What are we looking at? The target is a Dabb family protein from Bacteria, possibly a single domain of it; the name is short for dimeric alpha-beta barrel. The binder is an antibody Fv, a heavy variable domain paired with a light one. Every structure and every binding effect described here is computed; nothing has been measured.

The target's sequence: MIHHIVLFRLKERSPFLIEKMVDRLKTLEGKIELIRSFEVGFDQVKGDRSYDIALTAKFNTFGDLRAYQDHPAHVEVAERISKGCDSVVVVDYEIKSEQEILDCR

The starting binder, heavy chain then light: VH: QVQLVQSGAEVKKPGSSVKVSCKASGYTFTAAMINWVRQAPGQGLEWMGRVFPEDDDTDYAEKFKKRVTITADKSTSTAYMELSSLRSEDTAVYYCARLPNWEFRRSYWGQGTLVTVSS VL: EIVLTQSPDFQSVTPKEKVTITCSANSAVTNIYWYQQKPDQSPKLWVHGNTNLASGVPSRFSGSGSGTDFTLTINSLEAEDAATYYCHHGLGDPLTFGGGTKVEIK

Residues are counted sequentially along each chain as shown, not by an antibody numbering scheme.

Where does the antibody sit? It covers a helical stretch of the target from about Arg66 to Lys83, together with the neighbouring strand from Cys85 to Val90. The helical face is mixed: Asp70, Glu76 and Glu79 are acidic, Arg80 and Lys83 are basic, and Val75 and Ala78 are greasy. Beside it, Val6, Phe8, Val88 and Val90 form a hydrophobic patch. In the starting model, heavy Trp102 packs on that patch, heavy Asp55, Asp57 and Asp59 pair with Arg80 and Lys83, and the light chain reaches Ser82, Ser87 and Val88.

Start in CDR-H3 with heavy E103N: keep or toss, binding-wise? Keep; binding is predicted to improve, and the substitution becomes part of the running best. Heavy Glu103 hydrogen-bonds to the target's His4 and Gln69 and packs on Gln69 and His74. Asn103 instead hydrogen-bonds to His74 and to the backbone of Gln69, and packs on His74 and Ala78. Losing a negative charge beside the greasy Ala78 may help. Heavy Met33 gives up a backbone hydrogen bond to Glu79 along the way.

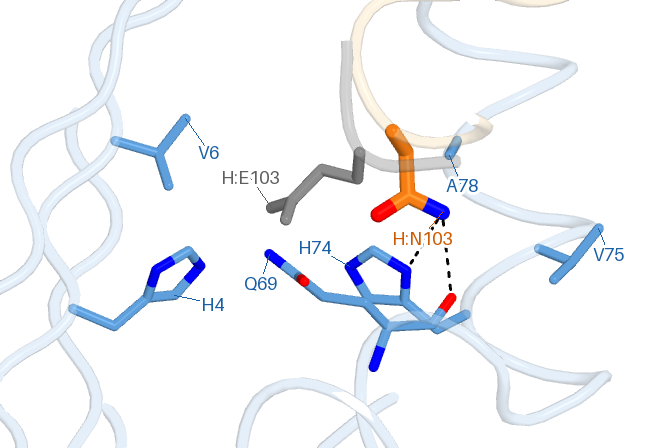
Heavy E103N, with the old side chain in gray, the new one in orange and target residues, including Gln69, His74 and Ala78, in blue. Only one of the repeated predictions is pictured each time, with dashes for its possible hydrogen bonds; the text counts only contacts that most of the models share.

Now two heavy-chain substitutions together, A32P in CDR-H1 and N103F in CDR-H3. How do we categorise A32P/N103F: affinity-enhancing, affinity-reducing, or affinity-neutral? Affinity-enhancing, by prediction, so both are carried forward. Heavy Ala32 makes only slight contact with the target's Val75 and Glu79, whereas Pro32 packs on Val75. Asn103 loses its hydrogen bonds, but Phe103 spreads over His74, Val75, Ala78 and Glu79. A large aromatic side chain plausibly suits this partly greasy surface better than a small polar one, though the trial cannot divide the gain between the two positions.

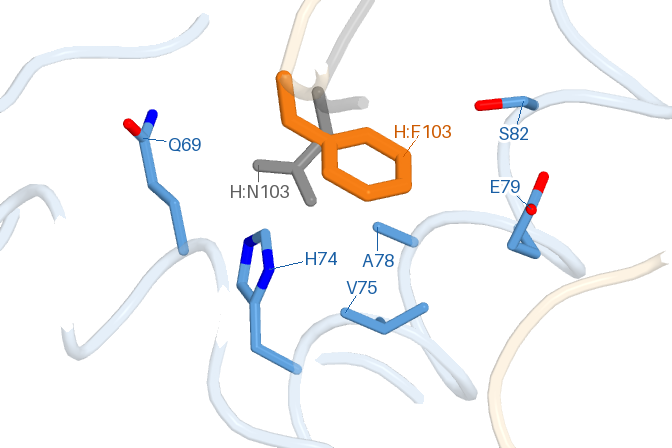
Heavy N103F, shown with the target's His74, Val75, Ala78 and Glu79.

What about one substitution on each chain, heavy T28Q in CDR-H1 and light L91F in CDR-L3? Would the T28Q/L91F variant bind the target less well than the running best? Yes, less well, according to the model, and it is set aside. Heavy residue 28 packs on the target's Pro72 either way. Light Leu91 packs on Ser82, Cys85, Asp86, Ser87 and Val88, while Phe91 keeps only Val88, and the neighbouring light Gly92 loses its backbone hydrogen bond with Ser82. The bulkier ring may fit poorly here, but the trial doesn't separate it from T28Q.

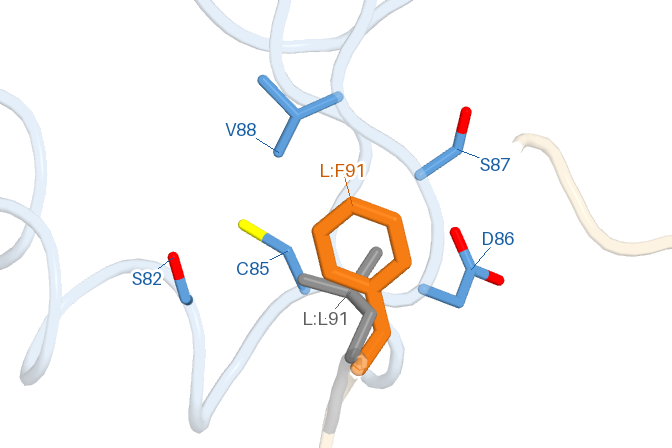
Light L91F, shown with the target's Ser82, Cys85, Asp86, Ser87 and Val88.

Stay on the light chain, in CDR-L1. Is T30I expected to be affinity-enhancing or affinity-reducing? Expected to be neither; the running best stands. Light Thr30 hydrogen-bonds to the target's Ser87. Ile30 cannot do that with its side chain, but it packs on Val89 instead. Perhaps the new greasy contact makes up for the lost polar one.

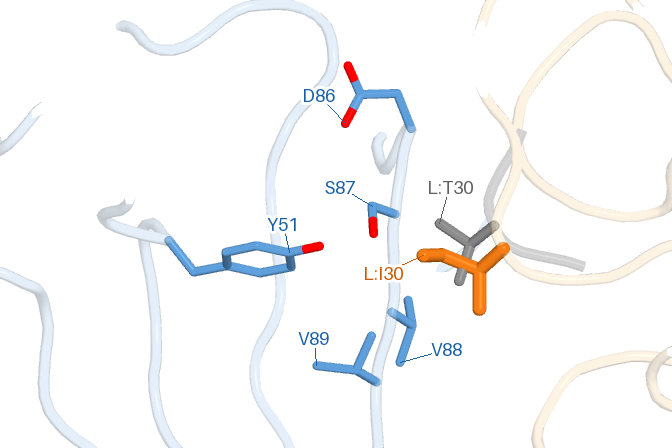
Light T30I, shown with the target's Ser87, Val88 and Val89.

Say we engineered heavy M33N/F103E and light N31E into the binder, touching CDR-H1, CDR-H3 and CDR-L1 at once. Gain, loss, or no real change in binding? Loss, and a large one by prediction, so none of the three is kept. Glu103 hydrogen-bonds to the target's His4 and Gln69, yet it keeps only His74 and Ala78 of the surface that Phe103 packs on. Heavy Asn33 still reaches Glu79, and light Glu31 settles on nothing. Heavy Thr28 and Ala31 also come away from Pro72. Swapping an aromatic ring for a charge may well hurt, but three changes made together cannot be told apart.

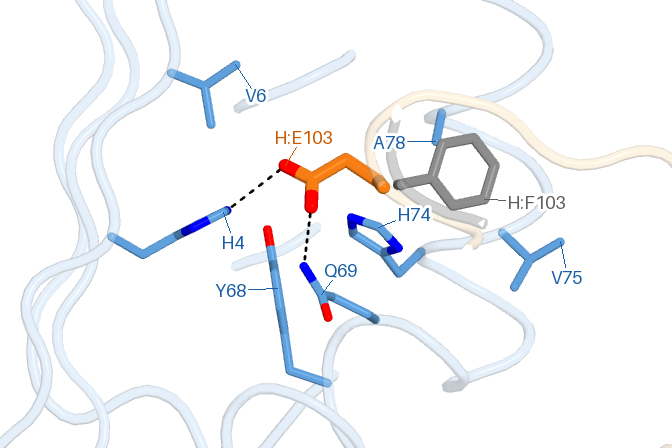
Heavy F103E, shown with the target's His4, Gln69, His74, Val75 and Ala78.

Next, heavy F52E in CDR-H2, heavy W102L in CDR-H3 and light D93K in CDR-L3. How would we characterise the impact of F52E/W102L/D93K on the bound state? The bound state is predicted to be strongly destabilised, and the running best is unchanged. Before the substitutions, heavy Phe52 packs on the target's Glu76 and Arg80; Trp102 packs on Val6, Phe8, Ala78 and Val88 and hydrogen-bonds to Ser82; and light Asp93 uses its backbone to hydrogen-bond to Lys11. Afterwards the model places the binder too uncertainly for its contacts to be read. Losing two large aromatic side chains at once is a likely reason, with no way to say which matters more.

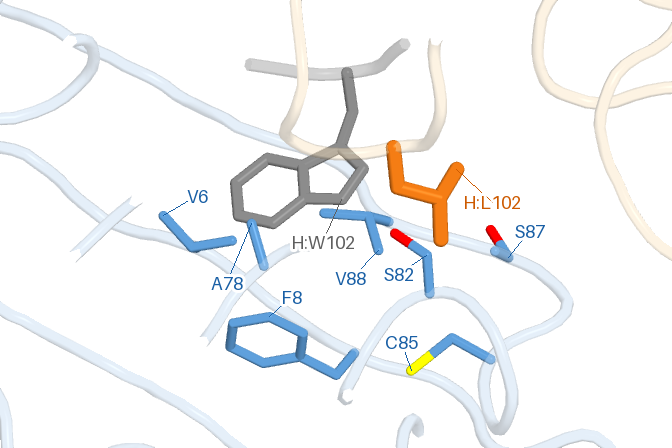
Heavy W102L, shown with the target's Val6, Phe8, Ala78, Ser82 and Val88.

Consider two more positions in CDR-H3, heavy N101V/R105T: keep or toss, binding-wise? Toss; binding is predicted to worsen. Why? The contacts don't say. Residue 101 only grazes the target's Glu79 before and after, and residue 105 has no steady partner in either version. Heavy Asp57 even gains a salt bridge with Arg80.

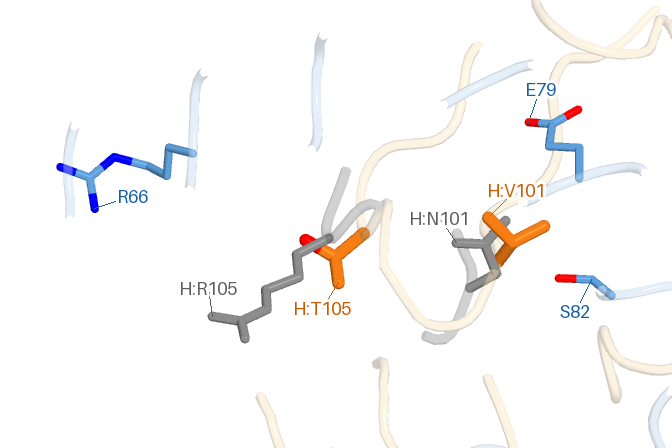
Heavy N101V and R105T, shown with the target's Arg66, Glu79 and Ser82.

Heavy M33N now comes alone. Affinity-enhancing, affinity-reducing, or affinity-neutral? Affinity-neutral, as predicted, and the running best keeps its methionine. Met33 makes a backbone hydrogen bond to the target's Glu79 and packs on Lys83; Asn33 has a hydrogen bond to Glu79 but no longer packs on Lys83. A polar side chain next to a charged residue is perhaps a fair trade for the lost packing.

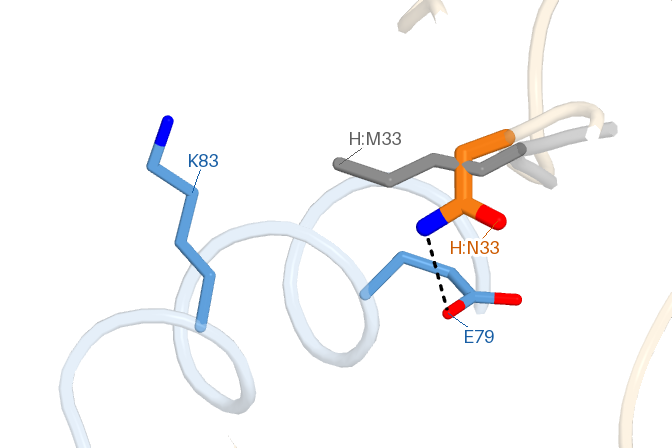
Heavy M33N, shown with the target's Glu79 and Lys83.

Would the heavy D59Q/F103H variant, altered in CDR-H2 and CDR-H3, bind the target less well than the running best? Yes, less well, the prediction says, and neither substitution is kept. Asp59 forms a salt bridge with the target's Lys83; uncharged Gln59 can only pack on it. His103 holds on to Val75, Ala78 and Glu79 and adds a hydrogen bond to Glu79, but loses His74, while heavy Trp102 loses Val6. The missing salt bridge is one plausible cost, though the two changes remain entangled.

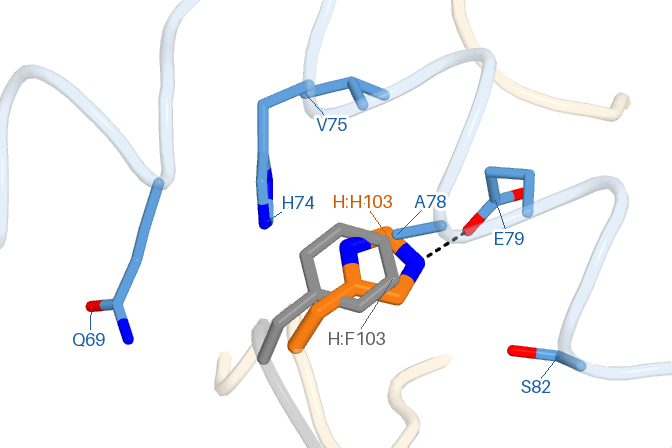
Heavy F103H, shown with the target's His74, Val75, Ala78 and Glu79.

Is heavy F103E, paired this time with light N31W in CDR-L1, expected to be affinity-enhancing or affinity-reducing? Expected to be reducing, and severely so; the running best stays. Glu103 hydrogen-bonds to the target's Gln69 and packs on Gln69 and His74, leaving Val75, Ala78 and Glu79 uncovered. Light Trp31, for all its size, merely brushes Val88 and Val89. A negative charge is probably unwelcome so near Glu79, but N31W could contribute too.

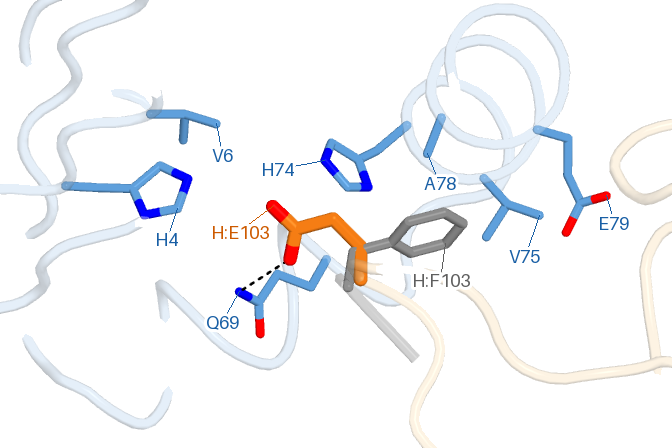
Heavy F103E, shown with the target's Gln69, His74, Val75, Ala78 and Glu79.

What if residue 103 stays greasy but loses its ring? Say we engineered heavy F103L and light G92A into the binder. Gain, loss, or no real change in binding? Loss, again a large one in the model, so both are dropped. Leu103 packs on the target's Gln69, His74 and Ala78, but no longer on Val75 or Glu79. In CDR-L3, Ala92 lacks the backbone hydrogen bond that Gly92 shares with Ser82, and light Leu91 slips off Ser82 and Cys85. The smaller side chain at 103 may cover too little, yet the light chain is disturbed as well.

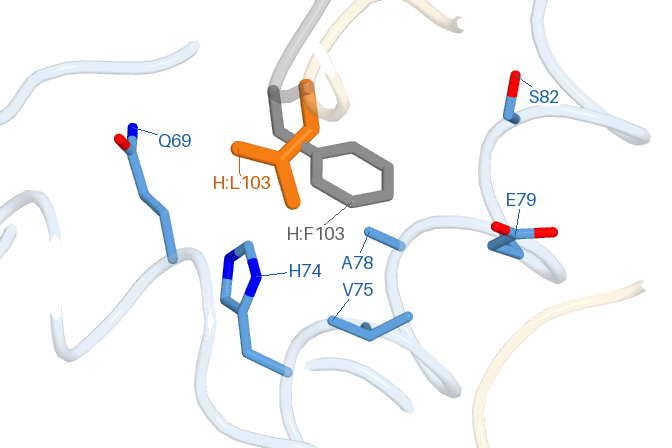
Heavy F103L, shown with the target's Gln69, His74, Val75, Ala78 and Glu79.

Two lysines come next, heavy M33K in CDR-H1 and light D93K in CDR-L3. How would we characterise the impact of M33K/D93K on the bound state? The bound state is predicted to be strongly destabilised, and the running best carries on without them. Met33 sits by the target's Glu79 and Lys83, and light Asp93 by Lys11; with both lysines in place, no binding arrangement can be modelled with confidence. Positive charge added near Lys83 and Lys11 may be repelled, but the pair is not resolved into separate effects.

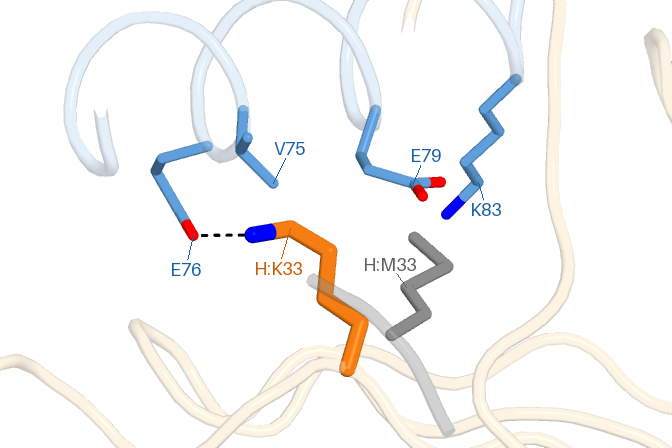
Heavy M33K, shown with the target's Val75, Glu76, Glu79 and Lys83.

Here are three heavy-chain substitutions, one in each CDR, M33N/E54K/N101L: keep or toss, binding-wise? Keep; binding is predicted to improve, and all three join the running best. Asn33 bonds to the target's Glu79 through both backbone and side chain. Glu54 scarcely meets Glu76 and Arg80, whereas Lys54 packs on Glu76 and forms a salt bridge with it. Asn101 only grazes Glu79, whereas Leu101 packs on Glu79 and Ser82. Since M33N alone is predicted neutral, the gain probably involves E54K, N101L or the combination; opposite charges meeting at Glu76 offer one sensible reason.

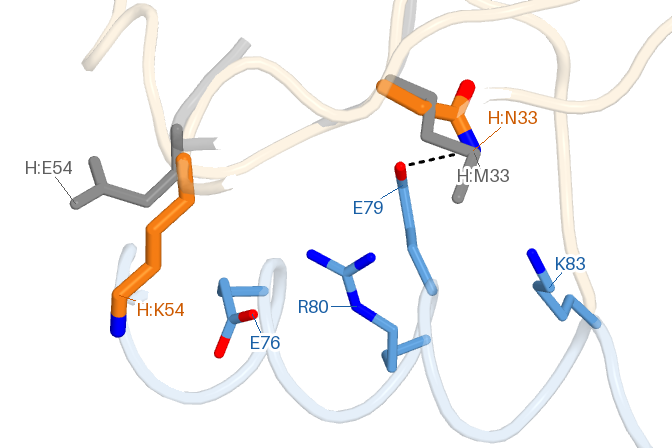
Heavy M33N and E54K, shown with the target's Glu76, Glu79, Arg80 and Lys83.

Return to CDR-H1 for heavy P32D alone. Affinity-enhancing, affinity-reducing, or affinity-neutral? Affinity-reducing, by a wide predicted margin, so Pro32 stays. Asp32 still packs on the target's Val75 and now touches Glu79 too, but it brings a negative charge close to a negative residue. That repulsion is the likely trouble. Nearby, heavy Ala31 loses Val75, Asn33 loses its backbone hydrogen bond to Glu79, and Phe52 exchanges Lys83 for Glu76.

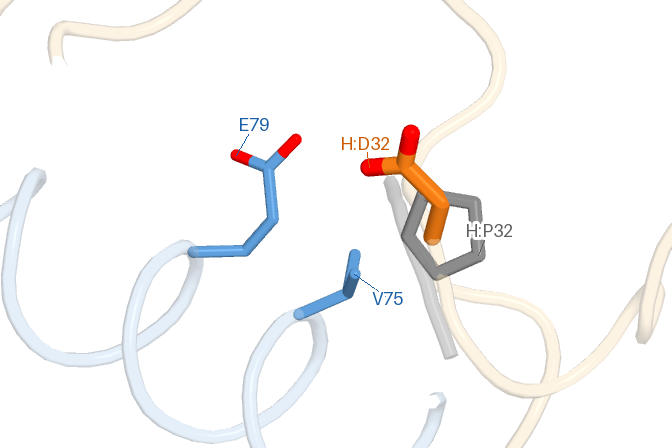
Heavy P32D, shown with the target's Val75 and Glu79.

Would the light N31Y variant, changed in CDR-L1, bind the target less well than the running best? No, about as well, by prediction, and the running best is left as it is. Both Asn31 and Tyr31 only skim the target's Val88. With so little contact either way, a small effect is unsurprising.

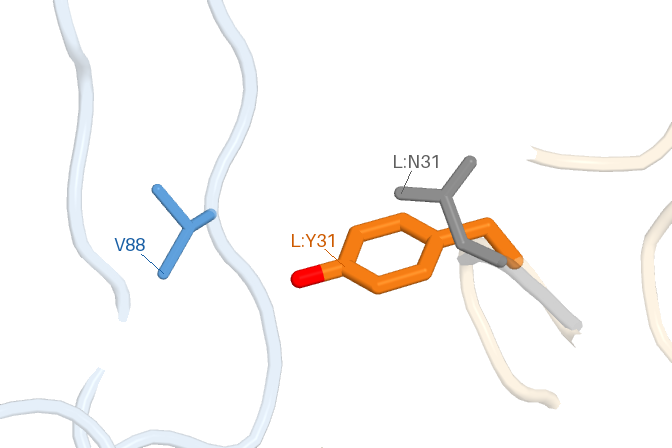
Light N31Y, shown with the target's Val88.

And one position along, is light T30N expected to be affinity-enhancing or affinity-reducing? Expected to be neither, and the substitution is not adopted. Thr30 hydrogen-bonds to the target's Ser87; Asn30 does the same, packs on Ser87 and adds a hydrogen bond to the backbone of Val88. Why don't the extra contacts help? The model gives no clear answer.

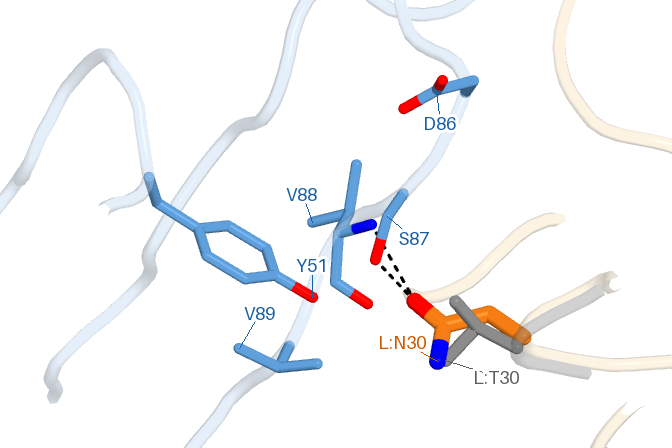
Light T30N, shown with the target's Ser87, Val88 and Val89.

So which design stands at the end? It is the one carrying heavy A32P, M33N, E54K, N101L and E103F, the last reached by way of asparagine. It is predicted to bind far better than the starting design.

The overall best, heavy chain then light: VH: QVQLVQSGAEVKKPGSSVKVSCKASGYTFTAPNINWVRQAPGQGLEWMGRVFPKDDDTDYAEKFKKRVTITADKSTSTAYMELSSLRSEDTAVYYCARLPLWFFRRSYWGQGTLVTVSS VL: EIVLTQSPDFQSVTPKEKVTITCSANSAVTNIYWYQQKPDQSPKLWVHGNTNLASGVPSRFSGSGSGTDFTLTINSLEAEDAATYYCHHGLGDPLTFGGGTKVEIK

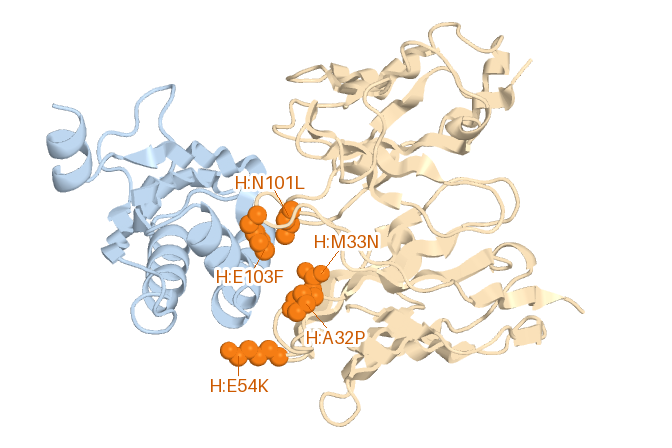
The whole final complex, with the target in pale blue, the binder in pale orange and the side chains that differ from the start as orange spheres.

What, then, does this target want from a binder? The predictions favor a broad aromatic side chain at heavy 103, over His74, Val75, Ala78 and Glu79. Phenylalanine is the best choice seen there; glutamate, histidine and leucine all appear in variants predicted to be weaker, though always with a partner substitution. Beside it, heavy Trp102 fills the patch of Val6, Phe8, Val88 and Val90, and is best left alone, since its one replacement comes in a trio that is predicted to fare far worse. Leucine at heavy 101 adds greasy contact.

Charge needs matching residue by residue. Acidic side chains at heavy 55, 57 and 59 suit Arg80 and Lys83, lysine at heavy 54 suits Glu76, and heavy Arg106 pairs with Asp70. Of these, only 54 and 59 are tested, each in company. Heavy 32 wants a compact, uncharged residue such as proline: aspartate there, tested alone, is predicted to be very costly near Glu79. Heavy 33 accepts methionine or asparagine, while lysine appears only in a pair with a large predicted loss.

On the light chain, Leu91 and Gly92 look worth preserving for their contacts around Ser82, although neither is tested alone. Light 30 tolerates threonine, isoleucine or asparagine, and light 31 tolerates asparagine or tyrosine, so neither offers much predicted gain from the changes tried. Above all, the predictions favor keeping negative charge away from Glu79 and keeping the aromatic surface large, and they warn against assuming that an extra contact brings tighter predicted binding.